User: Which surface of 60S ribosomal protein L31 does this antibody Fv cover?

Target: MPAQTPKTTKTGEKKKSTRQLTGVELTVHVAKLIHKVSFKQRAPRAVKEIKKLATQRFKTSDVRLEPKLNKHIWSKGIKGCPTRIRVKMQRKRNEDEDAKEKFYTLVSHVPVPTFTGLLTASSFD

Starting design: VH: QVQLKESGPGILQPSQTLSLTCSFSGFSLSDSNMGVSWIRQPSGKGLEWLAHIWNDDFKEYNPSLKSRLKISKDTSNNQVFLKITSVDTADTATYYCVQNSGEYWGQGTSVTVSS VL: DIVLTQSPGSLAVSLGQRATISCRASESVIEYGYDELHWYQQKPGQPPKLLIYRASTRESGIPDRFSGSGSRTDFTLTINPVEADDVATYYCQQDKGDTSTFGAGTKLEIK

Predicted structure:
């Protein structure tokens, strides 16, 4: 099913409201994101590309990586970053009333014993 | 400098198992984001992707051949292996091993399955 | 499986002219915002050589006369001007997701 506009209380009410993507859990194939990137730039580039993926999915410019995810991305030291990372992306309401956007996207690490057979899982309002 | 070289039996008979070895230098599968593919080409015909193995041991197979294919690696010796079970004449081809996204190719090894 | 359809199957081009080779995918090859569509040149008796990756990025050492364009499902390799050294078979490849496929190839000859 195609993605739907943000769910609203209809006047309407919710009986026929369009669903809004609120979360995604997926495996990021980091090696493809950082293809041909120099050794020293791999972890910074992986962070940038993961943020770009989140912006593409949730249409938010404000993307925040949970500290544990950031630590995991850098865990291979100066020689590179993990080849694959399972992540969860969640739409969150921005509590700052002066923020340009009402929502931001939080990206967190999902530790897994294997990546084999894992599929993308989406959540909606 | 990256180099890859394939080795195999040259000739084998139907129903046997084809075993191929890719020996490489200039990179290591202990490095993040590295992988090796196997690709074959029958004489005068197109290219067919067979399998890929990543440094994290994640394996990808051509779905139409998956039941007959096994890819593996020996990281410390810079080798990748491919086995193809139950061969027949349709498996006659030149077999290549290839770094990552096609940046470097071996010269290929010819395999003939005699009738 | 994503099927790649190349056209034409072969073409003959005069030296100095433009050659255009098409590759059409049965579904989008976009992954992580990139077109995972690549072009190779194969001369007789040699392994394939990567020319263009991700639709339009030339591999190191590839002359400017090779260029790639297109997105999503429709892609073009352009050789301009064609030189004698360009006699070869050209393949497109996609590696979106966990599998990869090649087009059937396009043979370029000089008139």
């Amino acid at each position: 099913m195609p993605a739907q506009t943000p769910k609203t209380t209809k006047t309407g009410e919710k009986k026929k409201s369009t669903r809004q993507l609120t979360g995604v859990e997926l495996t990021v194939h980091v090696a493809k994101l950082i293809h041909k990137v120099s050794f020293k730039q791999r972890a910074p580039r992986a962070v940038k590309e993961i943020k770009k993926l989140a912006t593409q999915r949730f249409k938010t410019s404000d993307v925040r990586l949970e500290p544990k995810l950031n630590k995991h991305i850098w865990s291979k030291g100066i020689k590179g970053c993990p080849t694959r990372i399972r992540v969860k992306m969640q739409r969150k309401r921005n509590e700052d009333e002066d923020a340009k956007e009402k929502f931001y996207t939080l990206v967190s690490h999902v530790p897994v014993p294997t990546f084999t057979g894992l599929l993308t899982a989406s959540s909606f309002d | 400098q990256v180099q890859l070289k394939e080795s195999g039996p040259g000739i084998l008979q139907p129903s046997q198992t084809l075993s191929l070895t890719c020996s490489f230098s200039g990179f290591s599968l202990s490095d993040s984001n590295m992988g090796v593919s196997w690709i074959r080409q029958p004489s005068g015909k197109g290219l067919e992707w067979l399998a890929h193995i990543w440094n994290d041991d994640f394996k990808e197979y051509n779905p139409s051949l998956k039941s007959r294919l096994k890819i593996s690696k020996d990281t410390s010796n810079n080798q990748v292996f491919l086995k193809i079970t139950s061969v027949d004449t349709a498996d006659t081809a030149t077999y290549y091993c290839v770094q990552n996204s096609g940046e470097y190719w071996g010269q290929g090894t010819s395999v003939t399955v005699s009738s | 499986d994503i099927v790649l359809t190349q056209s034409p199957g072969s073409l003959a081009v005069s030296l100095g002219q433009r050659a255009t080779i098409s590759c059409r995918a049965s579904e989008s090859v976009i992954e992580y915002g990139y077109d995972e569509l690549h072009w190779y040149q194969q001369k007789p008796g040699q392994p394939p050589k990567l020319l263009i990756y991700r639709a339009s990025t030339r591999e190191s050492g590839i002359p400017d006369r090779f260029s790639g364009s297109g997105s999503r499902t429709d892609f073009t390799l352009t050789i301009n001007p064609v030189e004698a050294d360009d006699v070869a078979t050209y393949y497109c490849q996609q590696d979106k997701g966990d599998t990869s496929t090649f087009g059937a190839g396009t043979k370029l000859e000089i008139k």

Model: It covers a lysine-rich stretch from H29 to K36 and a neighboring patch around C81, T83 and R84. Target residues have no prefix, while H: and L: mark the heavy and light chains, each numbered sequentially. All structures and binding effects here are computed, not measured, and may be mistaken.

User: What does H:N55I do in CDR-H2?

Model: Predicted binding is much weaker than for the starting design. The asparagine hydrogen-bonds to T83, which an isoleucine side chain cannot do. The mutant has no reliable pose, so that explanation is only an inference.

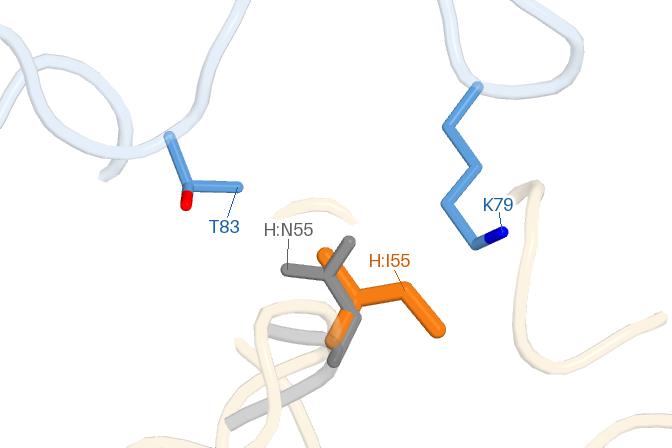
H:N55I near K79 and T83, with the old side chain gray, the new one orange and target residues blue. In every panel, a dashed line is a polar contact in that particular model; some don't hold up in repeat predictions, and the text doesn't count them.

User: And L:S100D in CDR-L3?

Model: Computed binding drops sharply. The serine has no stable contact with the target and the mutant cannot be placed with confidence, so contacts do not explain the loss.

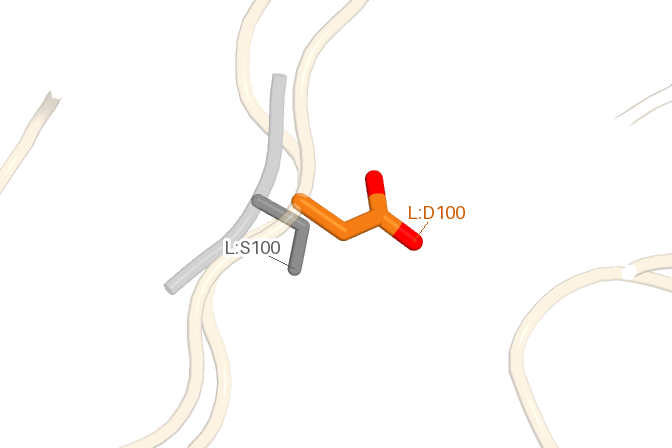
L:S100D, with no target residue close enough to draw.

User: What about L:G33A in CDR-L1?

Model: Predicted binding is about the same. The glycine makes no lasting contact, and the added methyl only grazes Q56.

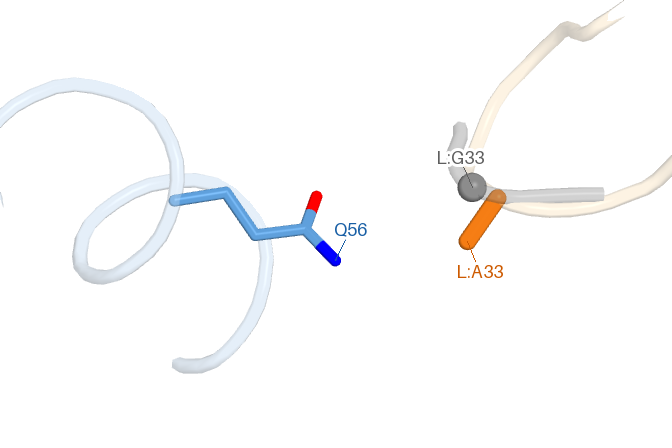
L:G33A beside Q56.

User: How does L:E36F fare in that loop?

Model: Computed binding goes up, making this mutant the current lead. The glutamate has no steady partner, whereas phenylalanine lies against K32, plausibly using the lysine's hydrocarbon stem. L:Y32 gives up its own K32 contact, while L:Y34 now rests against L33 and E49 and hydrogen-bonds to K52.

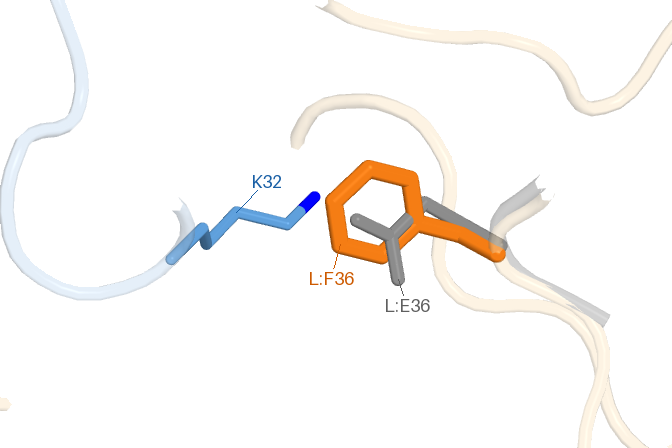
L:E36F beside K32.

User: What happens with H:N55D?

Model: Predicted binding is stronger, and this swap joins L:E36F in the current lead. Aspartate keeps the hydrogen bond to T83, and its charge may suit the basic surroundings. Nearby, H:N33 takes over from H:S32 in bonding to T83 and the C81 backbone.

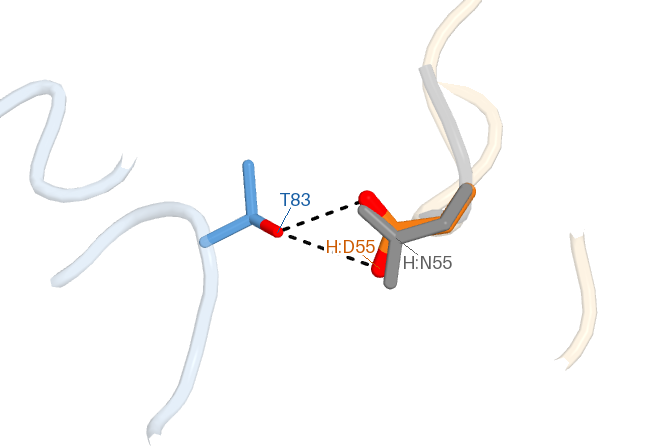
H:N55D beside T83.

User: And L:D35N in CDR-L1?

Model: Computed binding holds level. Neither residue engages the target consistently, so this charge seems to matter little.

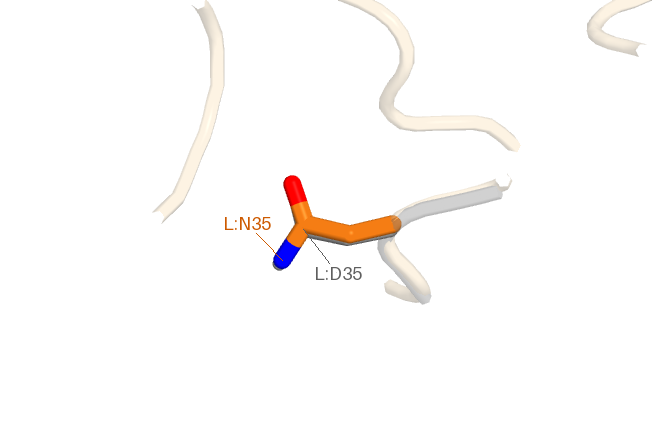
L:D35N, with no target residue within drawing range.

User: What about L:G97S in CDR-L3?

Model: Predicted binding hardly moves. This position hydrogen-bonds to K32 through its backbone, which serine does just as glycine does.

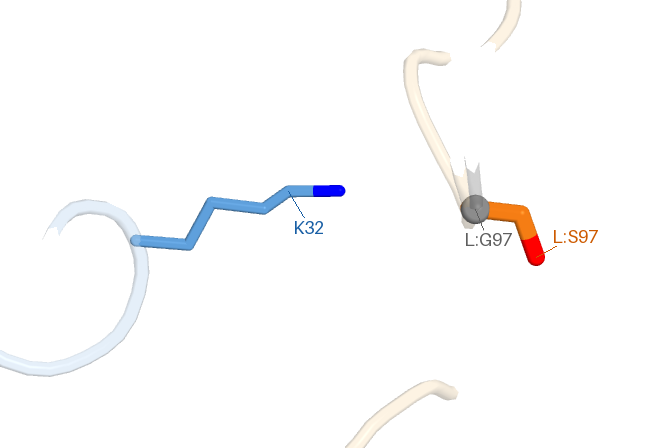
L:G97S beside K32.

User: What if H:W54I in CDR-H2 is paired with the framework swap L:Y53Q?

Model: Computed binding falls steeply, and no dependable pose emerges. In the current lead, the tryptophan spans H29, A31, T83 and R84, and the tyrosine lies against H35 and K36. Losing these broad rings probably hurts, but the pair cannot show how much each matters.

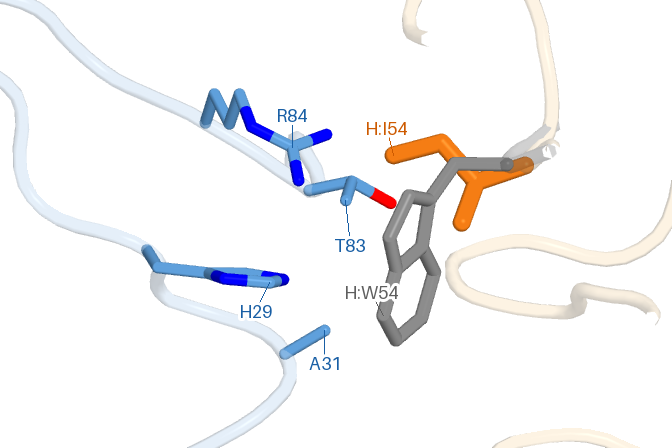
H:W54I laid onto the earlier design's pose, with H29, A31, T83 and R84.

User: How does H:D56E do in CDR-H2?

Model: Predicted binding is far weaker. Aspartate sits against T83 and forms a salt bridge with R84. The longer glutamate pairs with K76 instead and bonds to the T83 backbone, leaving R84 to L:D98. H:N33 also loses its bond to R42 and its backbone bond to T83. With the charge unchanged, reach looks like the problem.

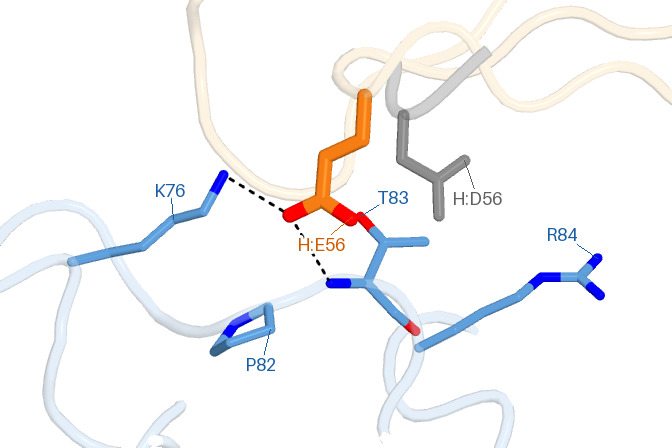
H:D56E among K76, P82, T83 and R84.

User: And H:D55I with H:F58E, both in that loop?

Model: Computed binding goes down. Isoleucine merely brushes T83, without the hydrogen bond. Glutamate stays against R84 and bonds to T116, but loses the phenylalanine's contact with F115. H:N33 also sheds much of its bonding. Either swap could be responsible, though the result agrees with the earlier isoleucine at H:55.

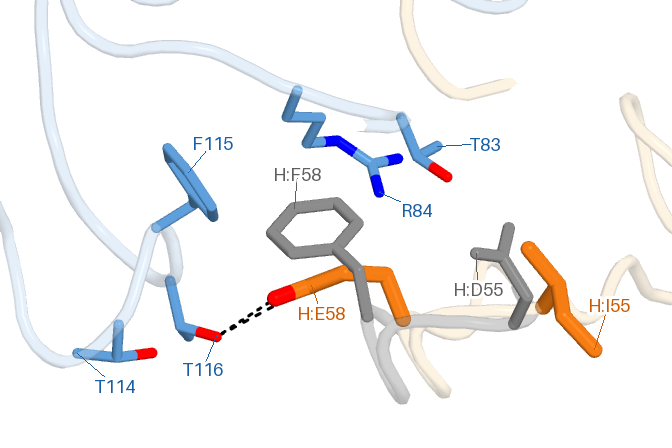
H:D55I and H:F58E near T83, R84, F115 and T116.

User: What comes of H:S32Y in CDR-H1 together with L:Y32M in CDR-L1?

Model: Predicted binding weakens greatly. The heavy-chain tyrosine presses on K76, K79 and G80 and bonds through its backbone to R42, where serine makes only glancing contacts. Methionine stays near H29 and L33 and adds V28, but loses L53 and the hydrogen bond to the H29 backbone. Added bulk on one chain or the missing tyrosine on the other could account for it.

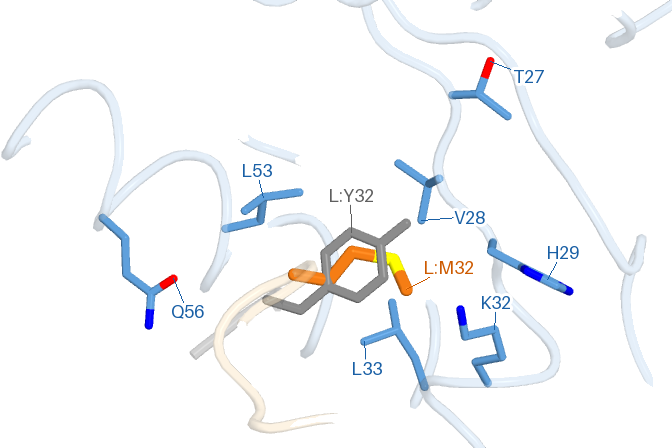
L:Y32M near V28, H29, L33 and L53.

User: What about H:N33S in CDR-H1 with H:D56E?

Model: Computed binding goes down a long way. Serine touches A31 and I34 but lacks the asparagine's hydrogen bonds to R42, C81 and T83. Glutamate again trades R84 for K76. Since H:D56E alone gives a large loss, the serine's share is unclear.

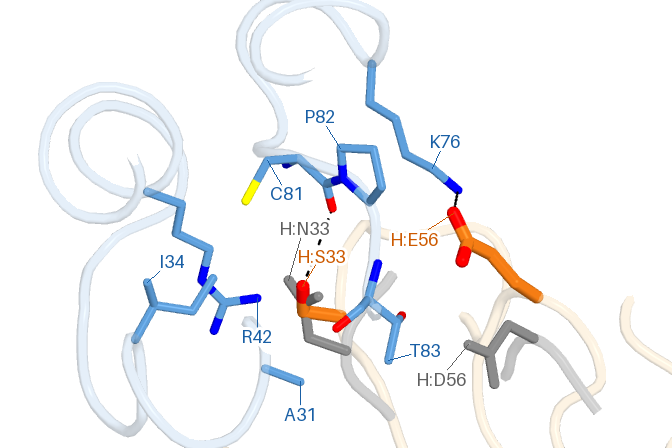
H:N33S and H:D56E near A31, R42, K76, C81 and T83.

User: And H:W54V by itself?

Model: Predicted binding is much weaker, with no trustworthy pose. Valine is presumably too small to reach from H29 and A31 across to T83 and R84. Replacing the tryptophan can therefore be costly even with L:Y53 intact.

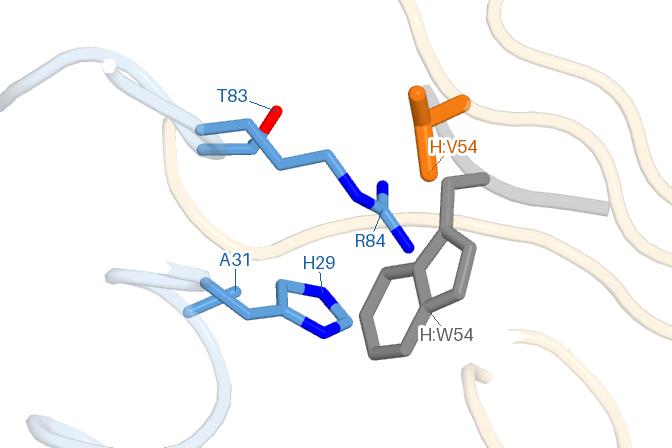
H:W54V with H29, A31, T83 and R84.

User: How about L:T57N in CDR-L2 plus L:D95S in CDR-L3?

Model: Computed binding rises, and both swaps enter the current lead. Neither residue at L:57 holds a target contact, and serine at L:95 keeps the same backbone bond to K32. L:Y32 regains contact with K32 as L:Y34 leaves L33. These small shifts do not clearly explain the gain, and neither swap can be credited alone.

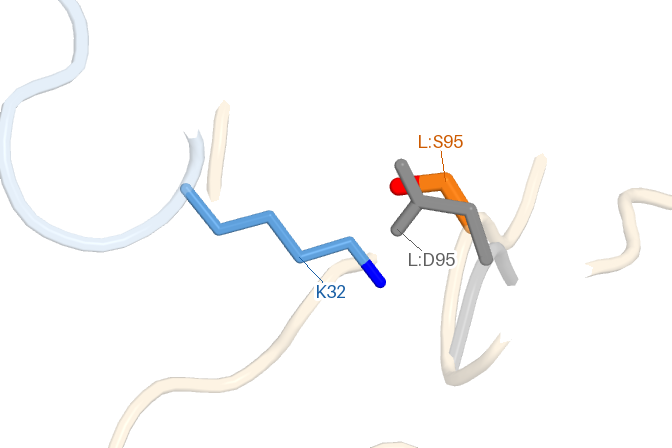
L:D95S beside K32.

User: What do L:E31W in CDR-L1 and L:S95W do together?

Model: Predicted binding is weaker. Tryptophan at L:31 lies against H29 and K32 but cannot replace the salt bridge to K32. The backbone bond from L:95 survives, while L:G97 loses K32 and L:Y34 loses E49. The lost charge, the extra bulk or both may be the cause.

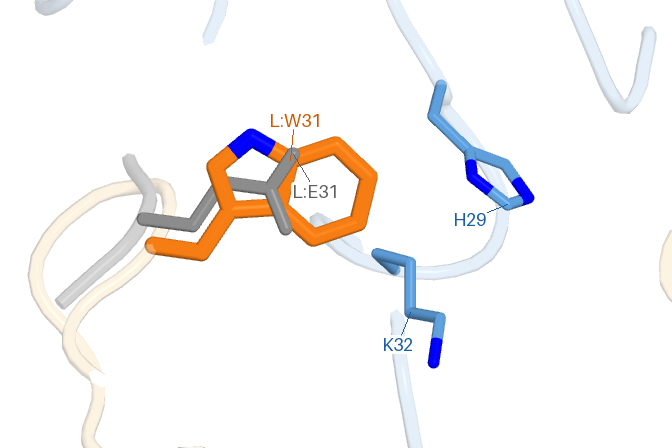
L:E31W beside H29 and K32.

User: And L:Y34P in CDR-L1?

Model: Computed binding is essentially unchanged. Proline gives up the tyrosine's packing and hydrogen bond with E49, while L:E31 settles against K32 and L:R54 bonds to H35. The E49 contact appears dispensable, or is offset by these gains.

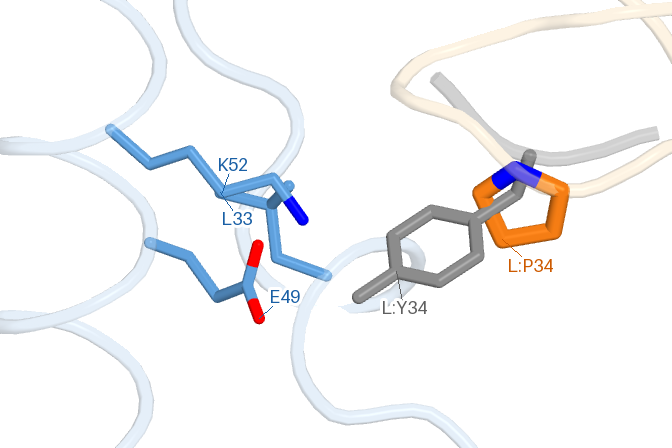
L:Y34P near L33, E49 and K52.

User: What about H:S32T with L:Y34L?

Model: Predicted binding stays about level. Threonine firms up the serine's light touch, resting on K76 and bonding to the K79 backbone. Leucine loses E49 and only skims K32, and L:R54 again bonds to H35. The effects may be small or may cancel.

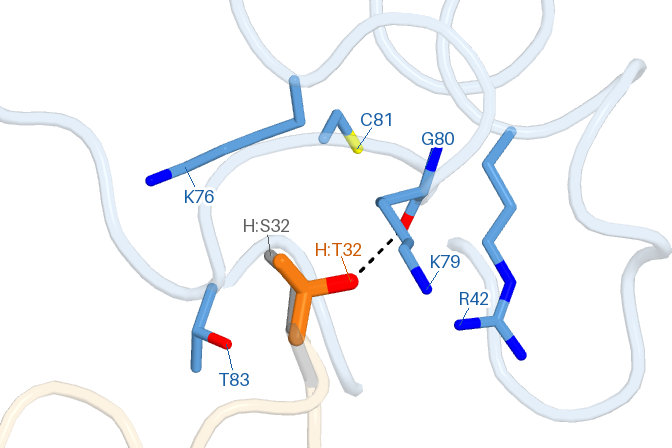
H:S32T near K76, K79, C81 and T83.

User: Which design comes out best overall?

Model: It is the one carrying H:N55D, L:E36F, L:T57N and L:D95S. Its predicted binding is far stronger than the starting design's, and its interface is modelled with confidence.

Final design: VH: QVQLKESGPGILQPSQTLSLTCSFSGFSLSDSNMGVSWIRQPSGKGLEWLAHIWDDDFKEYNPSLKSRLKISKDTSNNQVFLKITSVDTADTATYYCVQNSGEYWGQGTSVTVSS VL: DIVLTQSPGSLAVSLGQRATISCRASESVIEYGYDFLHWYQQKPGQPPKLLIYRASNRESGIPDRFSGSGSRTDFTLTINPVEADDVATYYCQQSKGDTSTFGAGTKLEIK

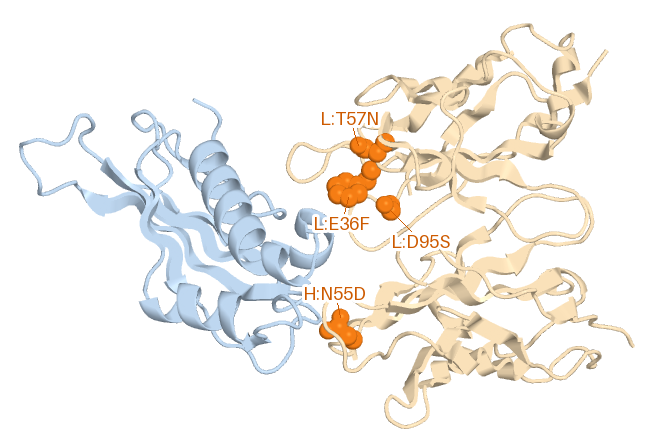
The final complex, with the target pale blue, the binder pale orange and side chains that differ from the start as orange spheres.

User: So what does this target want from a binder?

Model: Around T83 and R84, the predictions favor a broad aromatic at H:54, a short hydrogen-bonding residue at H:55, with aspartate ahead of asparagine, and aspartate at H:56. H:N33 supplies hydrogen bonds there, H:F58 covers R84 and F115, and H:E60 pairs with R84, although none of these is tested alone.

Around K32, they favor phenylalanine over glutamate at L:36, alongside the salt bridge from L:E31, the ring of L:Y32 and backbone bonds from L:95 and L:97. K36 is met by L:Y53 and the acids H:E103 and L:E59. The swaps tried at L:33, L:34, L:35 and L:97 make little predicted difference.

The predictions argue against smaller aliphatic residues at H:54, isoleucine at H:55, glutamate at H:56 and aspartate at L:100. Although this surface is basic, they favor an acid only where its position and length fit.